The starting design was a 121-residue nanobody, modelled against a bacterial polymerase nucleotidyl transferase domain-containing protein.

Target: MDPLIEAHRQEILRLARKRGAERIRVFGSMAADRATETSDIDFLVEMQKGKSAFALGGLLKDLEDVLGRPVDMTTPNALHPAIRDKILREAVEL

Starting binder: EVQLVESGGGLVQPGGSLRLSCAASGFTFSSYYMSWVRQAPGKGLEWIGRIDTGGTTDYNPSLKSLVTISRDNSKNTLYLQMNSLRAEDTATYYCATSPHPLTKPLLAHYWGQGTTVTVSS

Backbone model:
Amino acid sequence: MDPLIEAHRQEILRLARKRGAERIRVFGSMAADRATETSDIDFLVEMQKGKSAFALGGLLKDLEDVLGRPVDMTTPNALHPAIRDKILREAVEL
Amino acid sequence: EVQLVESGGGLVQPGGSLRLSCAASGFTFSSYYMSWVRQAPGKGLEWIGRIDTGGTTDYNPSLKSLVTISRDNSKNTLYLQMNSLRAEDTATYYCATSPHPLTKPLLAHYWGQGTTVTVSS
Repeated sequence: MDPLIEAHRQEILRLARKRGAERIRVFGSMAADRATETSDIDFLVEMQKGKSAFALGGLLKDLEDVLGRPVDMTTPNALHPAIRDKILREAVEL
Repeated sequence: EVQLVESGGGLVQPGGSLRLSCAASGFTFSSYYMSWVRQAPGKGLEWIGRIDTGGTTDYNPSLKSLVTISRDNSKNTLYLQMNSLRAEDTATYYCATSPHPLTKPLLAHYWGQGTTVTVSS
């Protein structure tokens, strides 16, 4: 796990809970210790029942503000089947 | 609920052209950028390009000469024009979108079921 993520772990978890996320994971370069200073940050999020994918927009903005980096955010069900298993295997729980 | 439905796939001869459509419903189509993505048999996803709300396009450099993306906001429809098709363009073609711009378009939140294009003699 990249040190940037570890340094902000508690704030990430707080914002996720505030926005109605039941679960938040990191995948991609930040999870695999391949990140550079220009790498974006990939989050895999599961929302409380009844929350739409549009509710992710608030969380995405909050995390970009805290982390100072571009953030991508998606859910397990939103992932195209061709890439779902790979992302689920590499994702790391916060 | 968001729905994306691709159509216009089928069998086409090499050198031919084809226009695919993506009918959108369940969201304000004019407010979201849209993407096309394809998957050849046995291969991973390949991003084709995207079109923003103002009609500005951005393409995969390896496909840029073959494709044109357009949209008609009055019909909630996204289009992919493909020209000079070759056997390697055989694939399932998907339209996709997200509530917010993404740096990685393959992480789109909404996907259609796909339409299959076969380029064969």

Numbering is sequential along each chain and follows no antibody scheme. All structures and binding outcomes here were computed, and none was checked by experiment.

The binder sat mainly on its CDR3, which ran alongside the target strand D72 to T74 and reached the target's F27 and its acidic D40 and D42. Binder Y32, P99 and Y110 met the patch around target A53 and F54, while framework residues L45, Y94 and W111 gathered around target H80.

## Design 1: L107W

The predicted binding verdict on L107W was much worse than the start. Binder L107, in CDR3, had rested against target F27 and D72, and with tryptophan there the complex could not be placed reliably. The indole was probably too bulky for the site, and the starting design remained the running best.

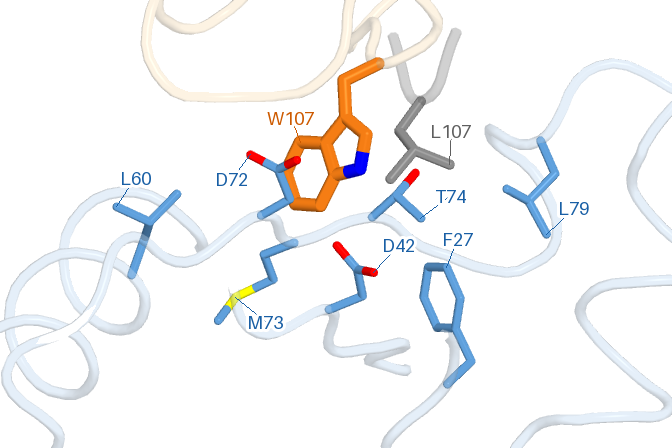
L107W laid onto the earlier pose, with the old side chain gray, the new one orange and target residues, including F27 and D72, blue. These views use one predicted model apiece and draw its polar contacts as dashes; a bond that most other predictions lack is treated as absent in the text.

## Design 2: P101E/K104N

It seemed that P101E/K104N, placed in the running best, favored predicted binding. Binder position 101 had no lasting target contact as either proline or glutamate. K104 had formed salt bridges with target D40 and D42; asparagine gave these up but kept the backbone hydrogen bond to target D72, and binder T103 now settled against D40.

Salt bridges do not always repay the cost of stripping water from their charges, which may have applied here, though neither mutation was tested alone. Both were carried forward.

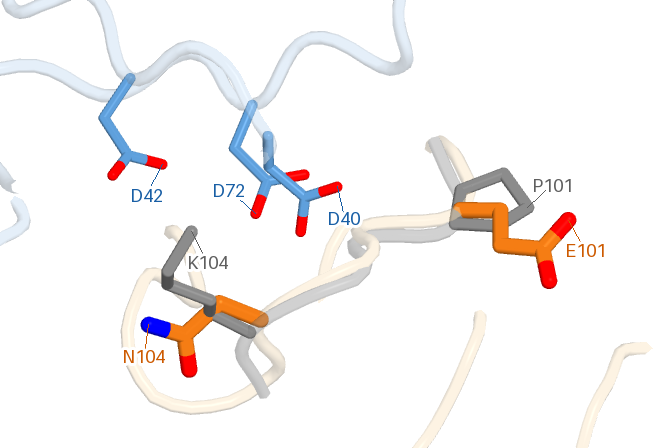
P101E/K104N with target D40, D42 and D72.

## Design 3: H109D

With H109D on the binder, predicted affinity fell far below the running best. The CDR3 histidine had hydrogen-bonded to the backbone of target M73, and the aspartate variant had no convincing docked arrangement. Aspartate normally cannot donate a side-chain hydrogen bond, and it adds negative charge near an acidic surface, so either could have been responsible.

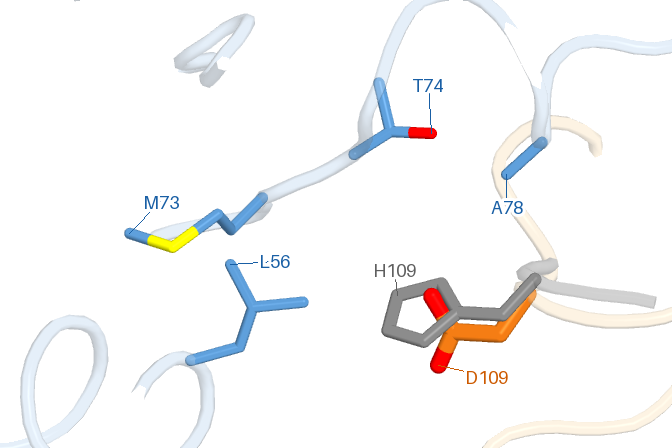
H109D with target L56, M73, T74 and A78.

## Design 4: H100F/L102R

H100F/L102R was flagged in the prediction as probably looser than the running best. Binder H100 had touched target L60, and phenylalanine spread along that helix to L56 and G57 as well. Meanwhile, binder L102 had lain against target D72, which arginine only grazed despite its opposite charge. The loss at 102 may have outweighed the wider contact at 100, but this pair could not separate the two, and it was dropped.

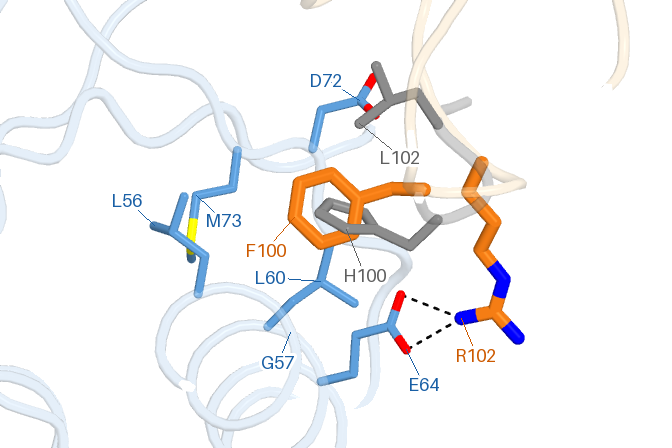
H100F/L102R with target L56, G57, L60 and D72.

## Design 5: N104Y

The computed effect of N104Y was strongly unfavorable for binding. Binder N104 had held target D72 through a backbone hydrogen bond, and the tyrosine variant had no dependable pose. Even a backbone contact needs room for the attached side chain, and a large ring may have fitted poorly among the target's aspartates.

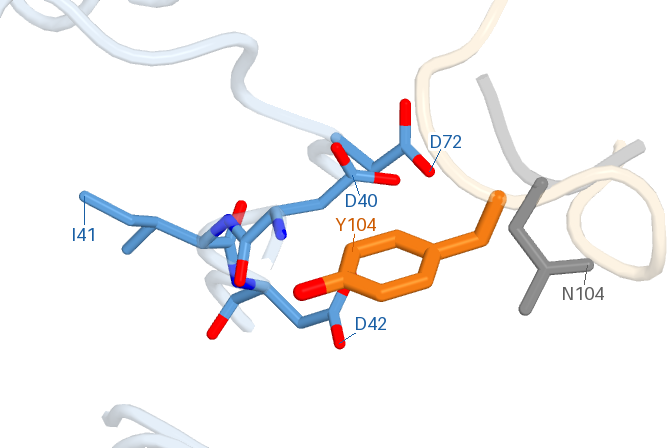
N104Y laid onto the earlier pose, with target D40, I41, D42 and D72.

## Design 6: L102V/T103S

For L102V/T103S, the verdict was that modelled binding worsened sharply. Binder T103 had hydrogen-bonded to target D40 and D72, with L102 also leaning on D72. After these conservative-looking changes, the binder's placement became uncertain. Valine is shorter than leucine and serine lacks threonine's methyl group, so together they may have left this part of CDR3 poorly supported.

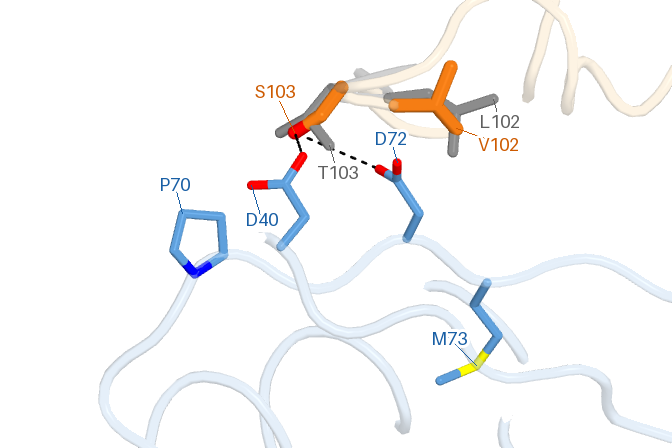
L102V/T103S with target D40, P70, D72 and M73.

## Design 7: T103R/L107H

Placed in the running best, T103R/L107H appeared highly unfavorable to predicted binding. Binder T103 had linked target D40 and D72, and L107 had covered target F27, but no trustworthy structure emerged to show what replaced those contacts. A polar histidine could be a poor partner for F27, although the blame could not be assigned from this pair alone.

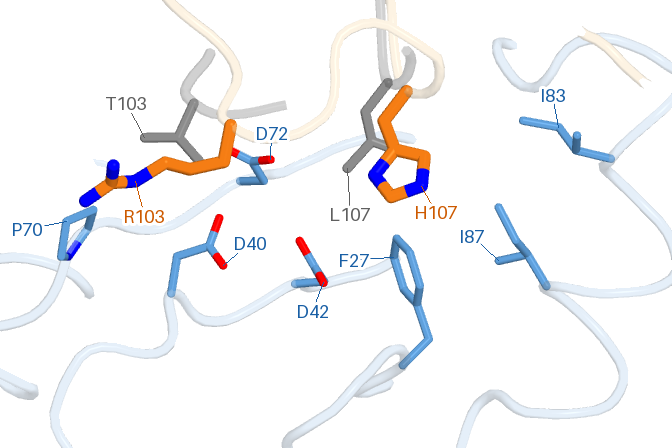
T103R/L107H with target F27, D40, P70 and D72.

## Design 8: L107F

The L107F variant had lower computed affinity than the running best. Phenylalanine kept the binder leucine's contacts with target F27 and D72 and added target T74, I83 and I87, so the contacts did not explain the decline. Perhaps accommodating the rigid ring strained the loop. Touching more of the target did not make a better design, and leucine stayed.

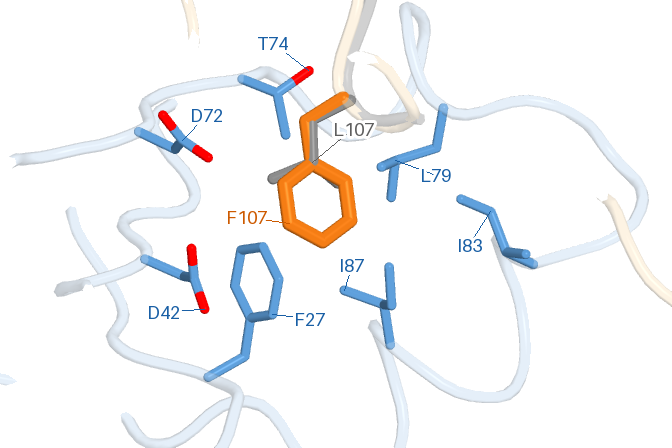
L107F with target F27, D72, T74, I83 and I87.

## Design 9: L102T

The prediction flagged L102T as probably far looser than the running best. Binder L102 had sat against target D72, whereas the threonine variant found no well-defined position on the target. This single change showed that position 102 mattered in its own right, plausibly because leucine offered a reach and nonpolar surface that short, polar threonine lacked.

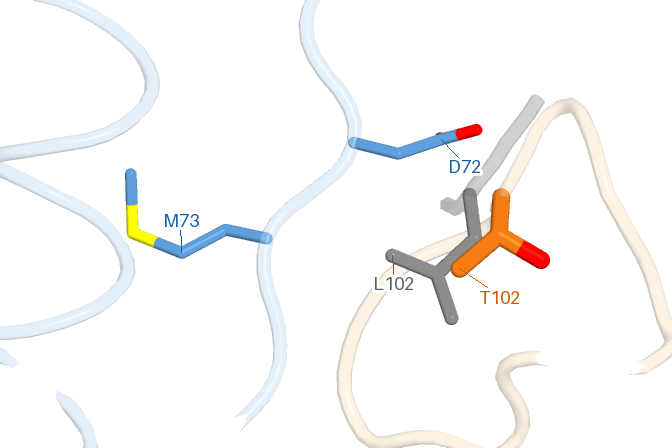
L102T with target D72 and M73.

## Design 10: L102V/L107Y

L102V/L107Y had a very unfavorable effect on expected binding. It replaced both binder leucines that touched target D72, one of which also met target F27, and left the docking unresolved. The result fitted the earlier trouble with shorter residues at 102 and rings at 107, without showing which cost more.

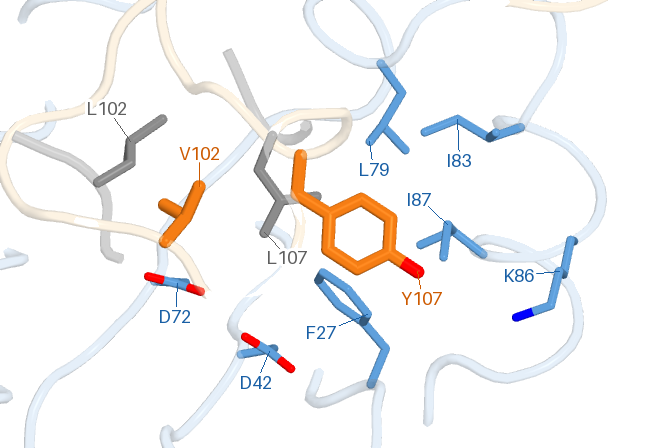
L102V/L107Y with target F27, D72, I83 and I87.

## Design 11: P99L/T103R

The verdict on P99L/T103R was improved predicted binding. In the running best, binder P99 had only brushed target A53, and leucine made fuller contact with that helix residue. Arginine at 103 gave up threonine's side-chain hydrogen bonds to target D40 and D72, but formed a salt bridge with D40, lay against target P70 and kept the backbone bond to D72.

Better nonpolar contact and a well-placed charge could each have helped, and both mutations were carried forward. Since arginine was accommodated here, L107H became the likelier culprit in design 7.

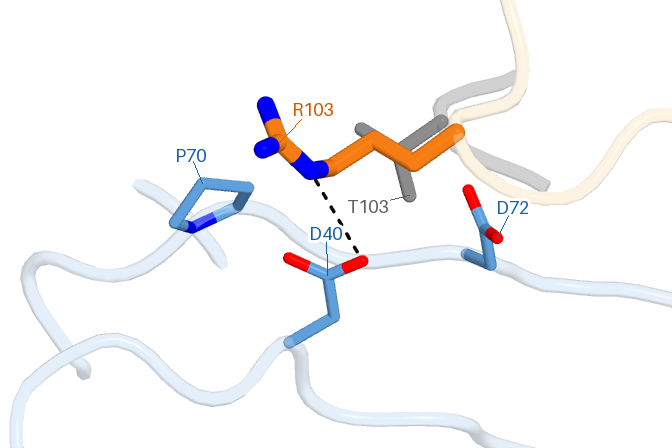
T103R with target D40, P70 and D72.

## Design 12: R103S/L107D

It seemed that R103S/L107D was severely unfavorable to modelled binding in the new running best. No reliable complex was obtained. Serine could not reproduce binder R103's salt bridge to target D40, and aspartate put a negative charge where binder L107 had met target F27 and D72. Lost hydrophobic contact and charge repulsion were both plausible contributors.

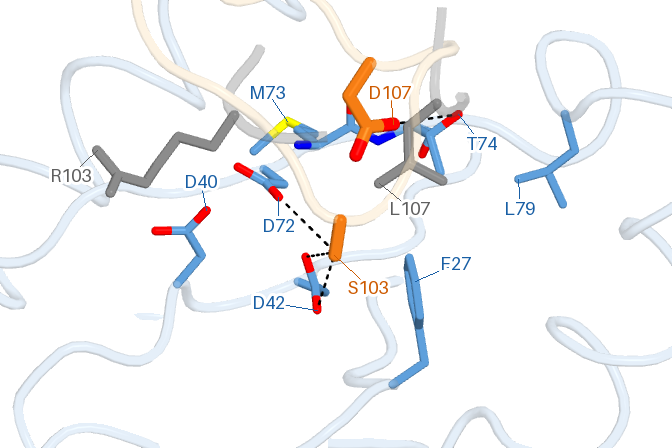
R103S/L107D with target F27, D40, D42 and D72.

## Design 13: L102K/R103H

With L102K/R103H on the binder, predicted affinity dropped steeply relative to the running best. Lysine scarcely reached target D72, where leucine had rested. Histidine kept the backbone bond to D72 but lost arginine's contacts with target D40 and P70, salt bridge included. Binder L107 also slipped off D72, suggesting that the disturbance spread along the loop.

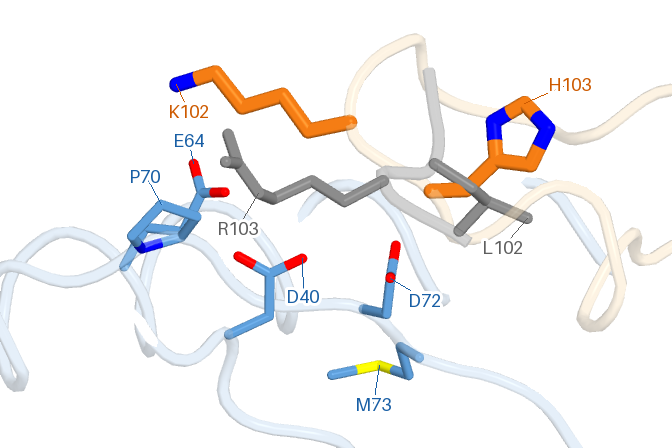
L102K/R103H with target D40, E64, P70 and D72.

## Design 14: L99R

L99R was flagged by the computation as probably looser than the running best. Binder L99's contact with target A53 gave way to a glancing touch on target F54. Further along, binder R103 lost its salt bridge to target D40, and binder L107 lost contact with target D72. A charged side chain apparently suited this nonpolar patch poorly and may have shifted CDR3.

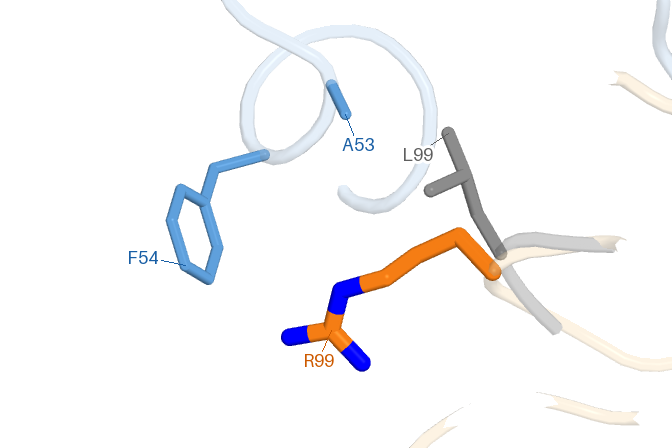
L99R with target A53 and F54.

## Design 15: L102K

On its own, L102K had a strongly unfavorable effect on predicted binding. Without the binder leucine against target D72, no credible pose emerged. Lysine was therefore damaging even with R103 intact. A nearby aspartate makes a positive charge look tempting, but this position seemed to depend on leucine's shape and hydrophobicity.

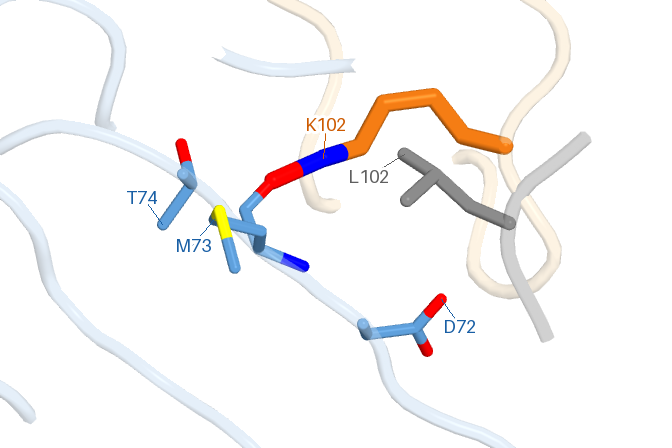
L102K with target D72, M73 and T74.

## Design 16: H100F

For H100F alone, the verdict was greatly improved predicted binding. In the running best, binder H100 had touched target G57 and L60 and hydrogen-bonded to the G57 backbone. Phenylalanine lost that bond but nestled against target L56, G57, L60 and M73. Glycine leaves space on a helix face, and with nonpolar neighbors it probably made a good seat for a hydrophobic ring.

H100F was kept. It also pointed to L102R as the liability in design 4, although the background had changed since then.

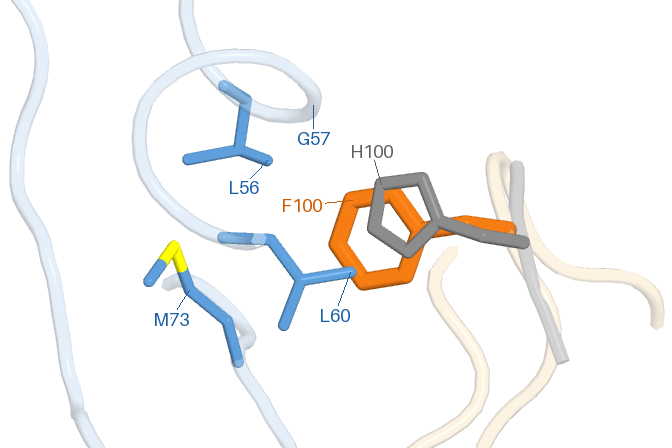
H100F with target L56, G57, L60 and M73.

## The resulting binder and the target's preferences

The overall best design was P99L/H100F/P101E/T103R/K104N, which had a confidently modelled interface and was predicted to bind far better than the start.

Final binder: EVQLVESGGGLVQPGGSLRLSCAASGFTFSSYYMSWVRQAPGKGLEWIGRIDTGGTTDYNPSLKSLVTISRDNSKNTLYLQMNSLRAEDTATYYCATSLFELRNPLLAHYWGQGTTVTVSS

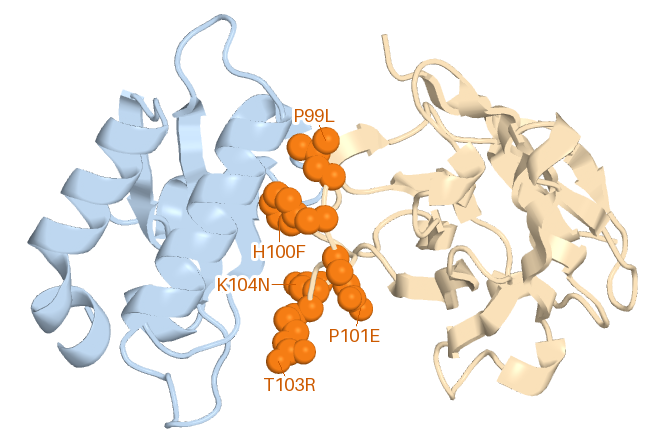
The whole final complex, with the target pale blue, the binder pale orange and side chains that differ from the start as orange spheres.

The predictions favored a CDR3 hydrogen-bonded along the target's D72 to T74 strand, through binder R103, N104, L107 and H109, and supported by closely fitting nonpolar side chains. That meant leucine at 99 against target A53, phenylalanine at 100 among target L56, G57, L60 and M73, and leucines at 102 and 107 over target D72, with L107 also meeting F27. Arginine at 103, facing target D40, and a compact asparagine at 104 belonged to favored designs, although each arrived with a second mutation, as did L99. Binder L45, Y94 and W111 still surrounded target H80, but were never varied.

The predictions disfavored shorter or positively charged residues at binder position 102, rings or aspartate at 107, arginine at 99, tyrosine at 104 and aspartate at 109. Serine and histidine at 103 also fared badly, though only in pairs. Despite the target's acidic patch, adding positive charge was no general recipe: the favored binder paired one arginine with D40 and kept the hydrophobic side chains around it.